The target is a Cthe-2314-like HEPN domain-containing protein from Cohnella, possibly a single domain of it, and the binder is a nanobody (VHH) of 112 residues.

Target sequence: MLRALFGEPPYDWGGPVRNTIDAMERFALLMQEQGEGDSVEAARIRKYQIWTEGLLRSLDELESSRYAALRFAKMLNVTSFEEMTPEDRLNYYNHIYFDKNAFIRLFSVLDKLGTLMNEYLGLDTENRMENHFSFFTVLRNMRHNGLHPELAEKLEALYEPRRETMGRLRRRRNMEIHQMNAELQDDLLQVLNVKREQPHLENIDENMDDLNEGWELVYLALALVFNHMCKKAKKQTHHA

Starting nanobody: EVQLVESGGGLVQAGGSLRLSCVASGIPVELMLVAWYRQPPGNERDWVATISPLHTFYADSVKGRFTVSRDNAKNTLYLQMNSLEPEDTATYYCWDTLTDIWGQGTLVTVSS

Folding the sequences together gives this model.
Amino acid sequence: MLRALFGEPPYDWGGPVRNTIDAMERFALLMQEQGEGDSVEAARIRKYQIWTEGLLRSLDELESSRYAALRFAKMLNVTSFEEMTPEDRLNYYNHIYFDKNAFIRLFSVLDKLGTLMNEYLGLDTENRMENHFSFFTVLRNMRHNGLHPELAEKLEALYEPRRETMGRLRRRRNMEIHQMNAELQDDLLQVLNVKREQPHLENIDENMDDLNEGWELVYLALALVFNHMCKKAKKQTHHA
Amino acid sequence: EVQLVESGGGLVQAGGSLRLSCVASGIPVELMLVAWYRQPPGNERDWVATISPLHTFYADSVKGRFTVSRDNAKNTLYLQMNSLEPEDTATYYCWDTLTDIWGQGTLVTVSS
């Protein structure tokens, strides 16, 4: 949709991401087949189908936000804020809007994936870990408690090289959420302490590199997890 | 179905170079998530480098000396190792994380 407004072809879901889409669609189909009937277990399985279909939509929304952030960043032809025309400033603020949208969605997809993993794989993360629930807490639970060790090894191999990038993205997401919450609590202090914050253009390229690494982590993590869950679902069918 | 075959290991003097190959069959290399690991004699397996569809990553111990790449026409992954040190002596493995397939390994010995 958004690419068409810029006269560009749609995102190629048949490229590297195709394996992710295929694994997720396969799992959703397995859940649809196993979720037939009126039992309590069938109702739980239909929930996993619904969550998987929701994750597919969330992945599409993340891709769109990432594309927009990158596209508006490329429209900037200046090296300093003071050199910006009004059009440059509008493109910059649109870039910021979609960049924030993208990294918030990135972690939302990961946390939805963590929720599905926790329930479908029986990880019991909230009783085993004291930290706030997140995808990364799920990973830590699996590693420390020896749960699904083959999947845990693959996810660790995916995550560890990207640890610093994901840390930067998480700090930006946390800072943005904190600022959103603080605006209602600190409005009087903002009036008393008027401060103009100038944008830092030098970080845009690095932030987009981080966002692209995060994008790849998300779709590869989905592929690893859904491949594993499909194997588990097939074994349950054979034993049933 | 998916198979990985490493080759290119051998004996090399310190300061030398060596290129390892990981030939894949059953899946295009441009779609793979491949990690190179090494196991020094008598030690645990260590991560060396990763190549994914969009990115490459390196352990601190090999940054600037090792390069991962792929040749889609030959369906082959490469680990180019330059400025080799005796501490690089190990059996080197390629692992496709998505299919969970390991190669059999190729031995690299770096003499002082």

Residues are numbered sequentially along each chain, not by an antibody scheme. The site on the target is mostly helical. It combines nonpolar residues (Pro16, Ala157, Leu220, Leu224) with several glutamates (Glu150, Glu153, Glu213, Glu216) and the positively charged Lys154, while a loop supplies Pro161 and Arg162. The nanobody meets this surface with its three complementarity-determining regions (CDRs) and its framework residue Trp47. All structures and outcomes here are computed predictions, not measurements. Each step alters the current lead, the best design so far, and is compared with it.

Step 1 makes the change p.Leu54Asp in CDR2 of the starting nanobody. The leucine rests against target Glu216 and Tyr219, and its backbone forms a hydrogen bond to Glu216. The variant ranks higher and becomes the current lead. Aspartate keeps the backbone bond but gives up the packing and brings a negative charge close to that glutamate. Both would ordinarily be costs, so the contacts do not explain the gain.

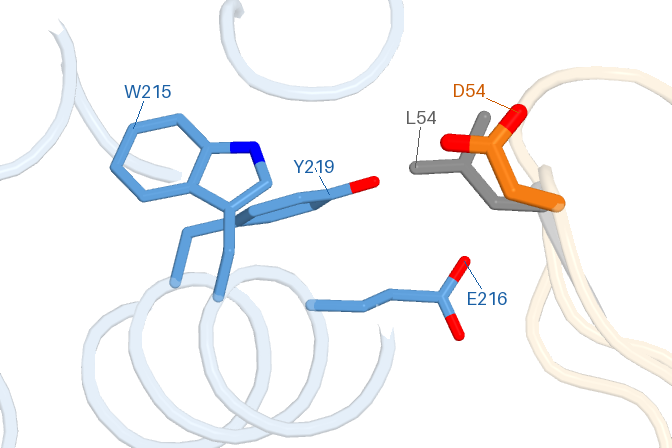
The change p.Leu54Asp, with the old side chain gray, the new one orange, and target Trp215, Glu216 and Tyr219 blue. Throughout, dashed lines are the polar contacts of just the one model drawn; only those that persist from model to model count as bonds in the text.

Step 2 introduces p.His55Phe at the neighboring position. The histidine lies against target Asn212, Glu213 and Glu216 and hydrogen-bonds to Glu216. This design also ranks higher, so the current lead now carries Asp54 and Phe55. Phenylalanine touches the same residues without the hydrogen bond. Even polar side chains have nonpolar methylene groups, and a larger, hydrophobic ring probably covers these better.

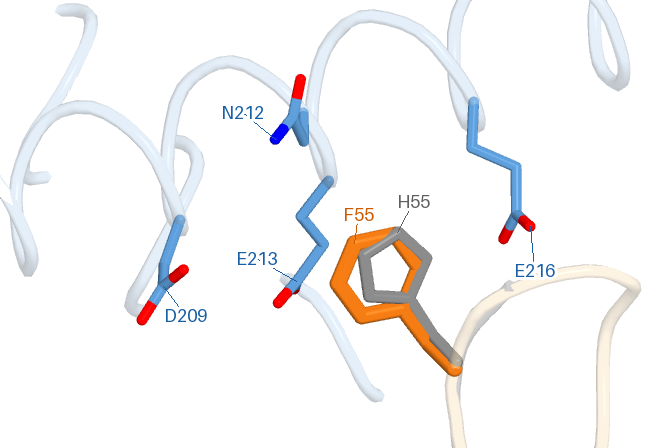
The change p.His55Phe beside target Asp209, Asn212, Glu213 and Glu216.

In step 3, p.Asp100Glu lengthens an acidic side chain in CDR3. The aspartate presses against target Lys154 and forms a salt bridge with it, close to the like-charged target Glu150. The result ranks far lower, and Asp100 stays. Glutamate makes the same contacts, although binder Trp95 loses its packing against target Glu153. The extra methylene may displace the loop, but the contacts hardly account for so large a drop.

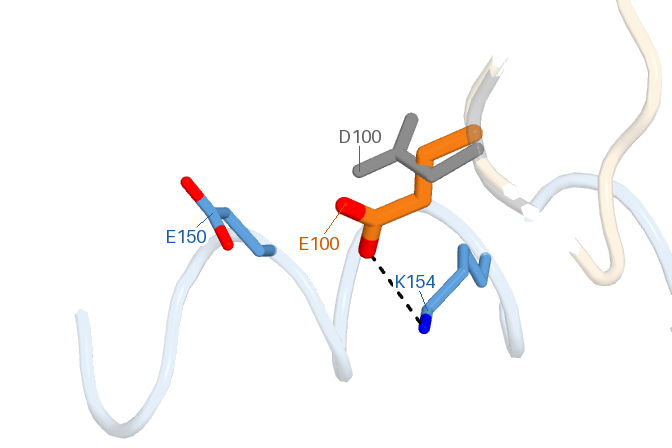
The change p.Asp100Glu with target Glu150 and Lys154.

Step 4, p.Phe57Gly, removes a CDR2 ring that sits against target Pro161, Arg162 and Glu213. The ranking is about the same, and the current lead keeps Phe57. Glycine only grazes Pro161. Elsewhere, binder Leu33 gains target Leu158 and Leu224, and binder Tyr37 gains target Glu153, while binder Trp95, Thr97 and Leu98 lose target Ala157, Leu224 and Leu220, respectively. The nanobody appears to settle differently, with gains offsetting losses.

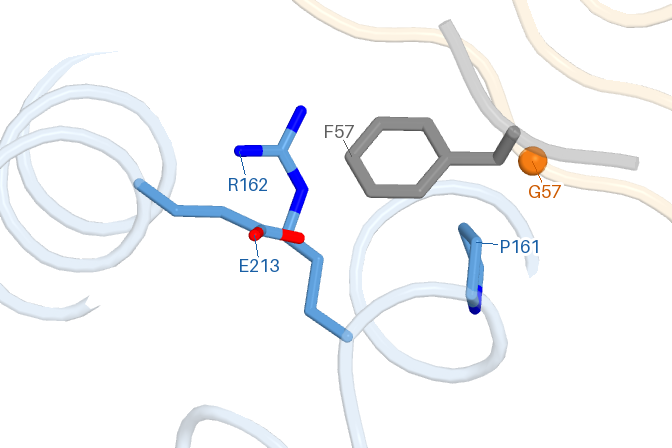
The change p.Phe57Gly near target Pro161, Arg162 and Glu213.

Step 5 applies p.Phe55Tyr, adding a hydroxyl to the ring that covers target Asn212, Glu213 and Glu216. It ranks lower and is set aside. Tyrosine preserves that packing and adds a hydrogen bond to the backbone of Glu213. However, binder Trp95 parts from target Ala157, and binder Thr97 from target Lys154 and Leu224. Accommodating the hydroxyl may shift the nanobody at the expense of CDR3.

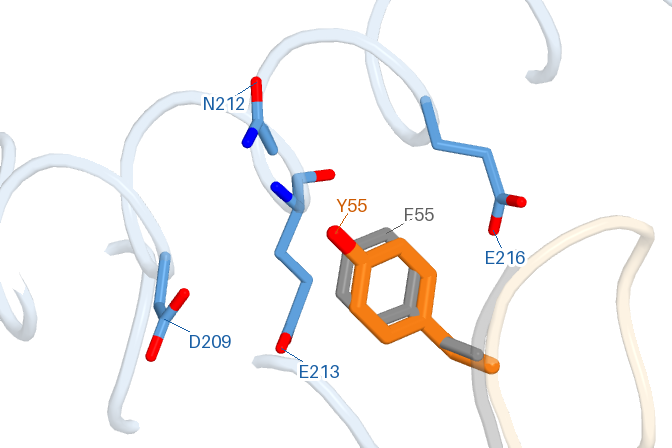
The change p.Phe55Tyr alongside target Asp209, Asn212, Glu213 and Glu216.

With p.Phe57Met, step 6 puts a flexible chain in place of the ring contacting target Pro161, Arg162 and Glu213. The variant ranks far lower and is discarded. It cannot be placed reliably on the target, so its contacts are unknown. Because glycine is tolerated here, loss of the ring alone is an unlikely cause. Perhaps methionine neither reproduces the ring's fit nor leaves room for the interface to resettle.

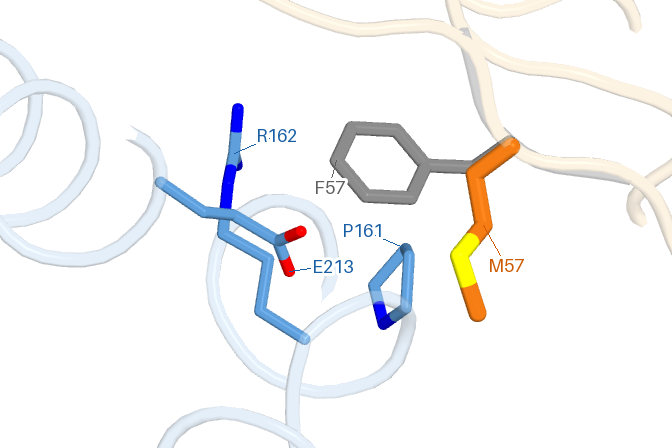
The p.Phe57Met variant laid onto the current lead's pose, with target Pro161, Arg162 and Glu213.

Step 7 tests p.Pro53Lys in CDR2, where the binder's proline sits against target Pro16. Lysine ranks far lower, leaving the current lead as it is. The new side chain still reaches Pro16, so lost contact is not the explanation. Proline restricts the backbone and may hold CDR2 in a shape that a flexible, charged residue does not support.

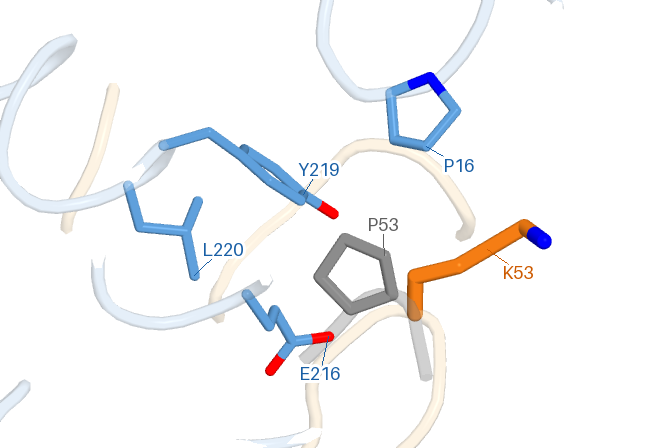
The change p.Pro53Lys among target Pro16, Glu216, Tyr219 and Leu220.

Step 8, p.Pro53Ala, replaces the same proline, the one touching target Pro16, with a small, neutral residue. This design ranks lower and is not kept. Alanine also maintains the Pro16 contact. A decline without added bulk or charge supports the idea that proline's ring matters for loop shape.

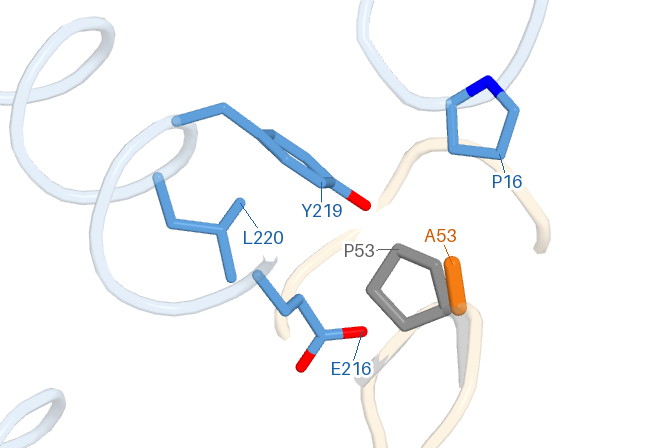
The change p.Pro53Ala among target Pro16, Glu216, Tyr219 and Leu220.

In step 9, p.Thr97Ser takes a methyl group from a CDR3 residue that leans on target Lys154 and Leu224. The variant ranks about level with the current lead and does not replace it. Serine only brushes those residues, and binder Trp95 loses its packing against target Glu153. The threonine's methyl group therefore seems to contribute little.

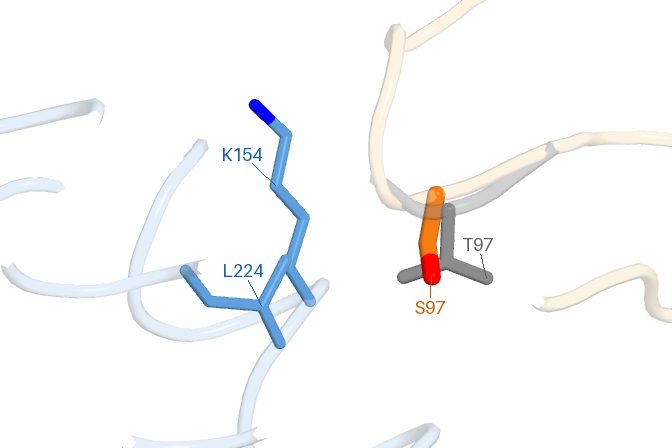
The change p.Thr97Ser with target Lys154 and Leu224.

Step 10 combines p.Ser52Tyr and p.Thr97Asp. In CDR2, the serine hydrogen-bonds to target Arg162 and Glu216; in CDR3, the threonine contacts target Lys154 and Leu224. The pair ranks far lower, and neither change is retained. No dependable bound arrangement emerges. Tyrosine might crowd the serine's polar niche, or aspartate might sit poorly beside a leucine, but this step cannot separate their effects.

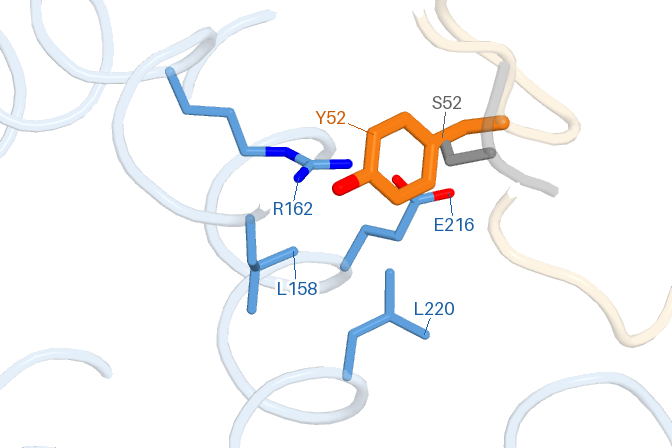
The change p.Ser52Tyr, with the variant laid onto the current lead's pose, near target Leu158, Arg162, Glu216 and Leu220.

Step 11 makes p.Ser52Gly alone, removing the side chain of the residue that links target Arg162 and Glu216. The design ranks far lower, so Ser52 remains. Again the nanobody's position on the target is uncertain. Crowding cannot be blamed on glycine, which suggests that the serine's hydrogen bonds matter, although added backbone flexibility could also contribute.

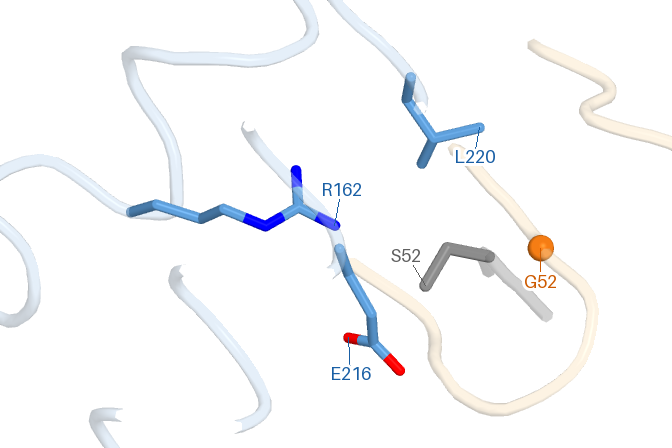
The change p.Ser52Gly near target Arg162, Glu216 and Leu220.

Step 12 moves to CDR1 with p.Leu31Lys. In the current lead, this leucine rests on target Pro16. The ranking is essentially unchanged, and the lysine is not adopted. It makes only glancing contact with target Gly14, Gly15, Pro16 and Asn19. The position may lie at the rim of the interface, where a charge can remain in water and the leucine's packing counts for little.

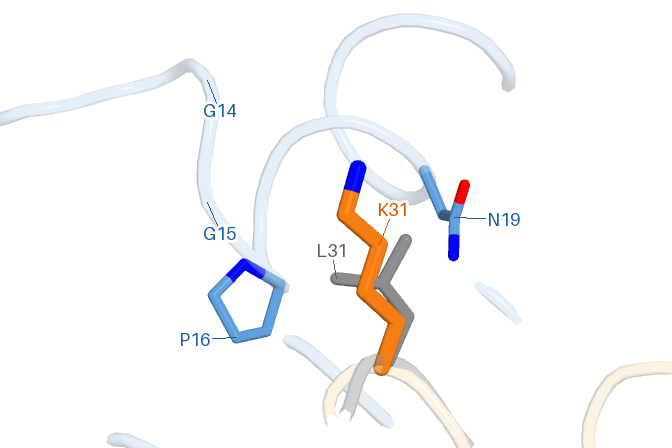
The change p.Leu31Lys beside target Gly14, Gly15, Pro16 and Asn19.

Step 13 introduces p.Pro53Trp, placing a large aromatic group where the CDR2 proline meets target Pro16. It ranks far lower and is dropped. Tryptophan reaches target Leu220 as well as Pro16, but binder Leu31 loses target Pro16, and binder Thr97 loses target Lys154 and Leu224. Its bulk probably shifts the nanobody, adding to the cost of removing proline.

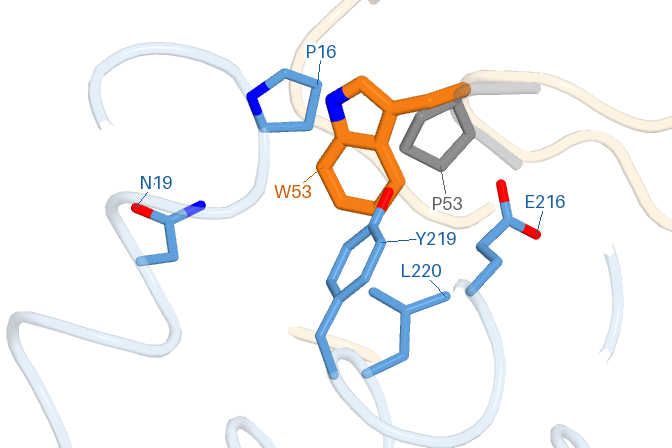
The change p.Pro53Trp among target Pro16, Asn19, Glu216, Tyr219 and Leu220.

Step 14 pairs p.Pro53Leu with p.Phe57Leu in CDR2. The proline contacts target Pro16, and the phenylalanine contacts target Pro161, Arg162 and Glu213. Together the changes rank far lower, and the current lead stands. The predicted complex is too uncertain to yield contacts. Other substitutions at each position have been costly, so either change, or both, could be responsible.

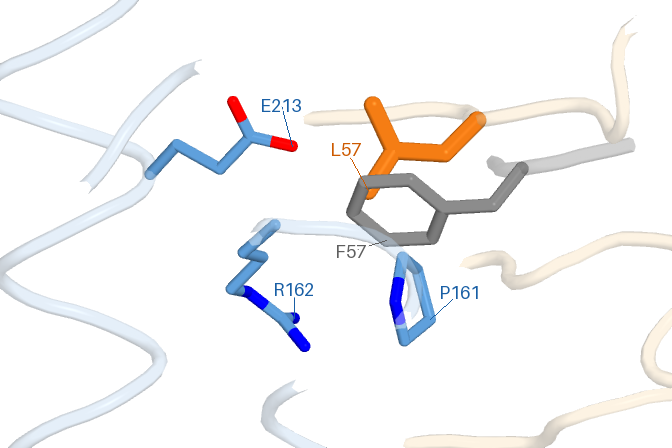
The change p.Phe57Leu near target Pro161, Arg162 and Glu213.

Step 15 joins p.Leu31Pro in CDR1 with p.Thr97Ile in CDR3. The leucine touches target Pro16, and the threonine touches target Lys154 and Leu224. This combination ranks higher and becomes the current lead. Both new residues keep their predecessors' partners, and binder Leu33 gains contact with target Leu158. Proline may stiffen CDR1, and isoleucine may better match the target's leucine and the hydrocarbon stem of its lysine. Neither change is tested alone, so the credit cannot be assigned.

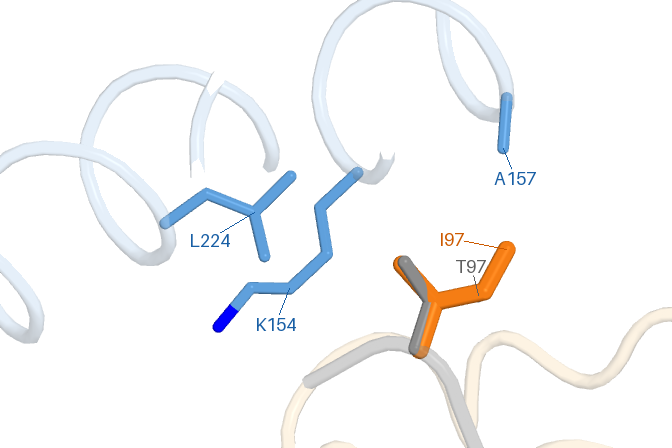
The change p.Thr97Ile with target Lys154, Ala157 and Leu224.

The best design overall carries p.Leu31Pro, p.Leu54Asp, p.His55Phe and p.Thr97Ile. It ranks far higher than the starting nanobody, and its interface is predicted with confidence.

Final nanobody: EVQLVESGGGLVQAGGSLRLSCVASGIPVEPMLVAWYRQPPGNERDWVATISPDFTFYADSVKGRFTVSRDNAKNTLYLQMNSLEPEDTATYYCWDILTDIWGQGTLVTVSS

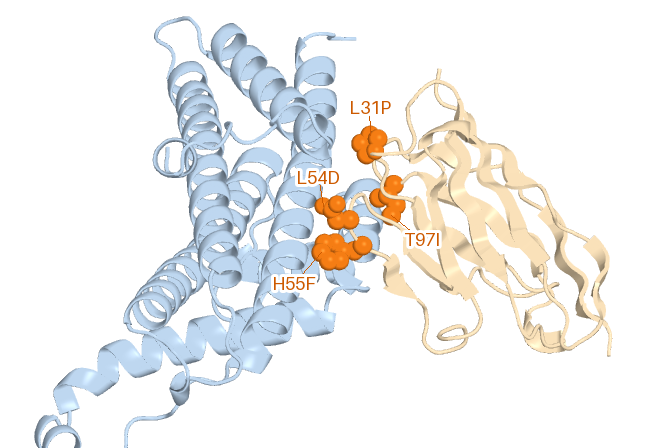
The whole final complex, with the target pale blue, the binder pale orange, and side chains that differ from the start as orange spheres.

Against this target, the predictions favor a closely fitted CDR2. Binder position 52 is best served by serine, small and able to hydrogen-bond to target Arg162 and Glu216, and position 53 by proline against target Pro16. At binder position 54, aspartate is preferred to leucine despite the nearby negative charge, with the backbone bond to target Glu216 intact. At position 55, phenylalanine outranks the more polar histidine and tyrosine. Binder Phe57 covers the target's Pro161 and Arg162, although glycine does about as well.

In CDR3, the favored design keeps the short Asp100 for its salt bridge to target Lys154 and lays the hydrophobic Trp95, Ile97 and Leu98 across the target's helices. Binder Leu33 and Trp47 add nonpolar contacts, though they, like Trp95 and Leu98, are never varied. Binder positions 31 and 97 allow some variety, with proline and isoleucine favored as a pair.

The predictions argue against replacing the binder's Ser52 or Pro53, lengthening its Asp100, or putting methionine at position 57. They also counsel judging each change across the whole interface, because an extra hydrogen bond or packing contact in CDR2 can come with losses in CDR3.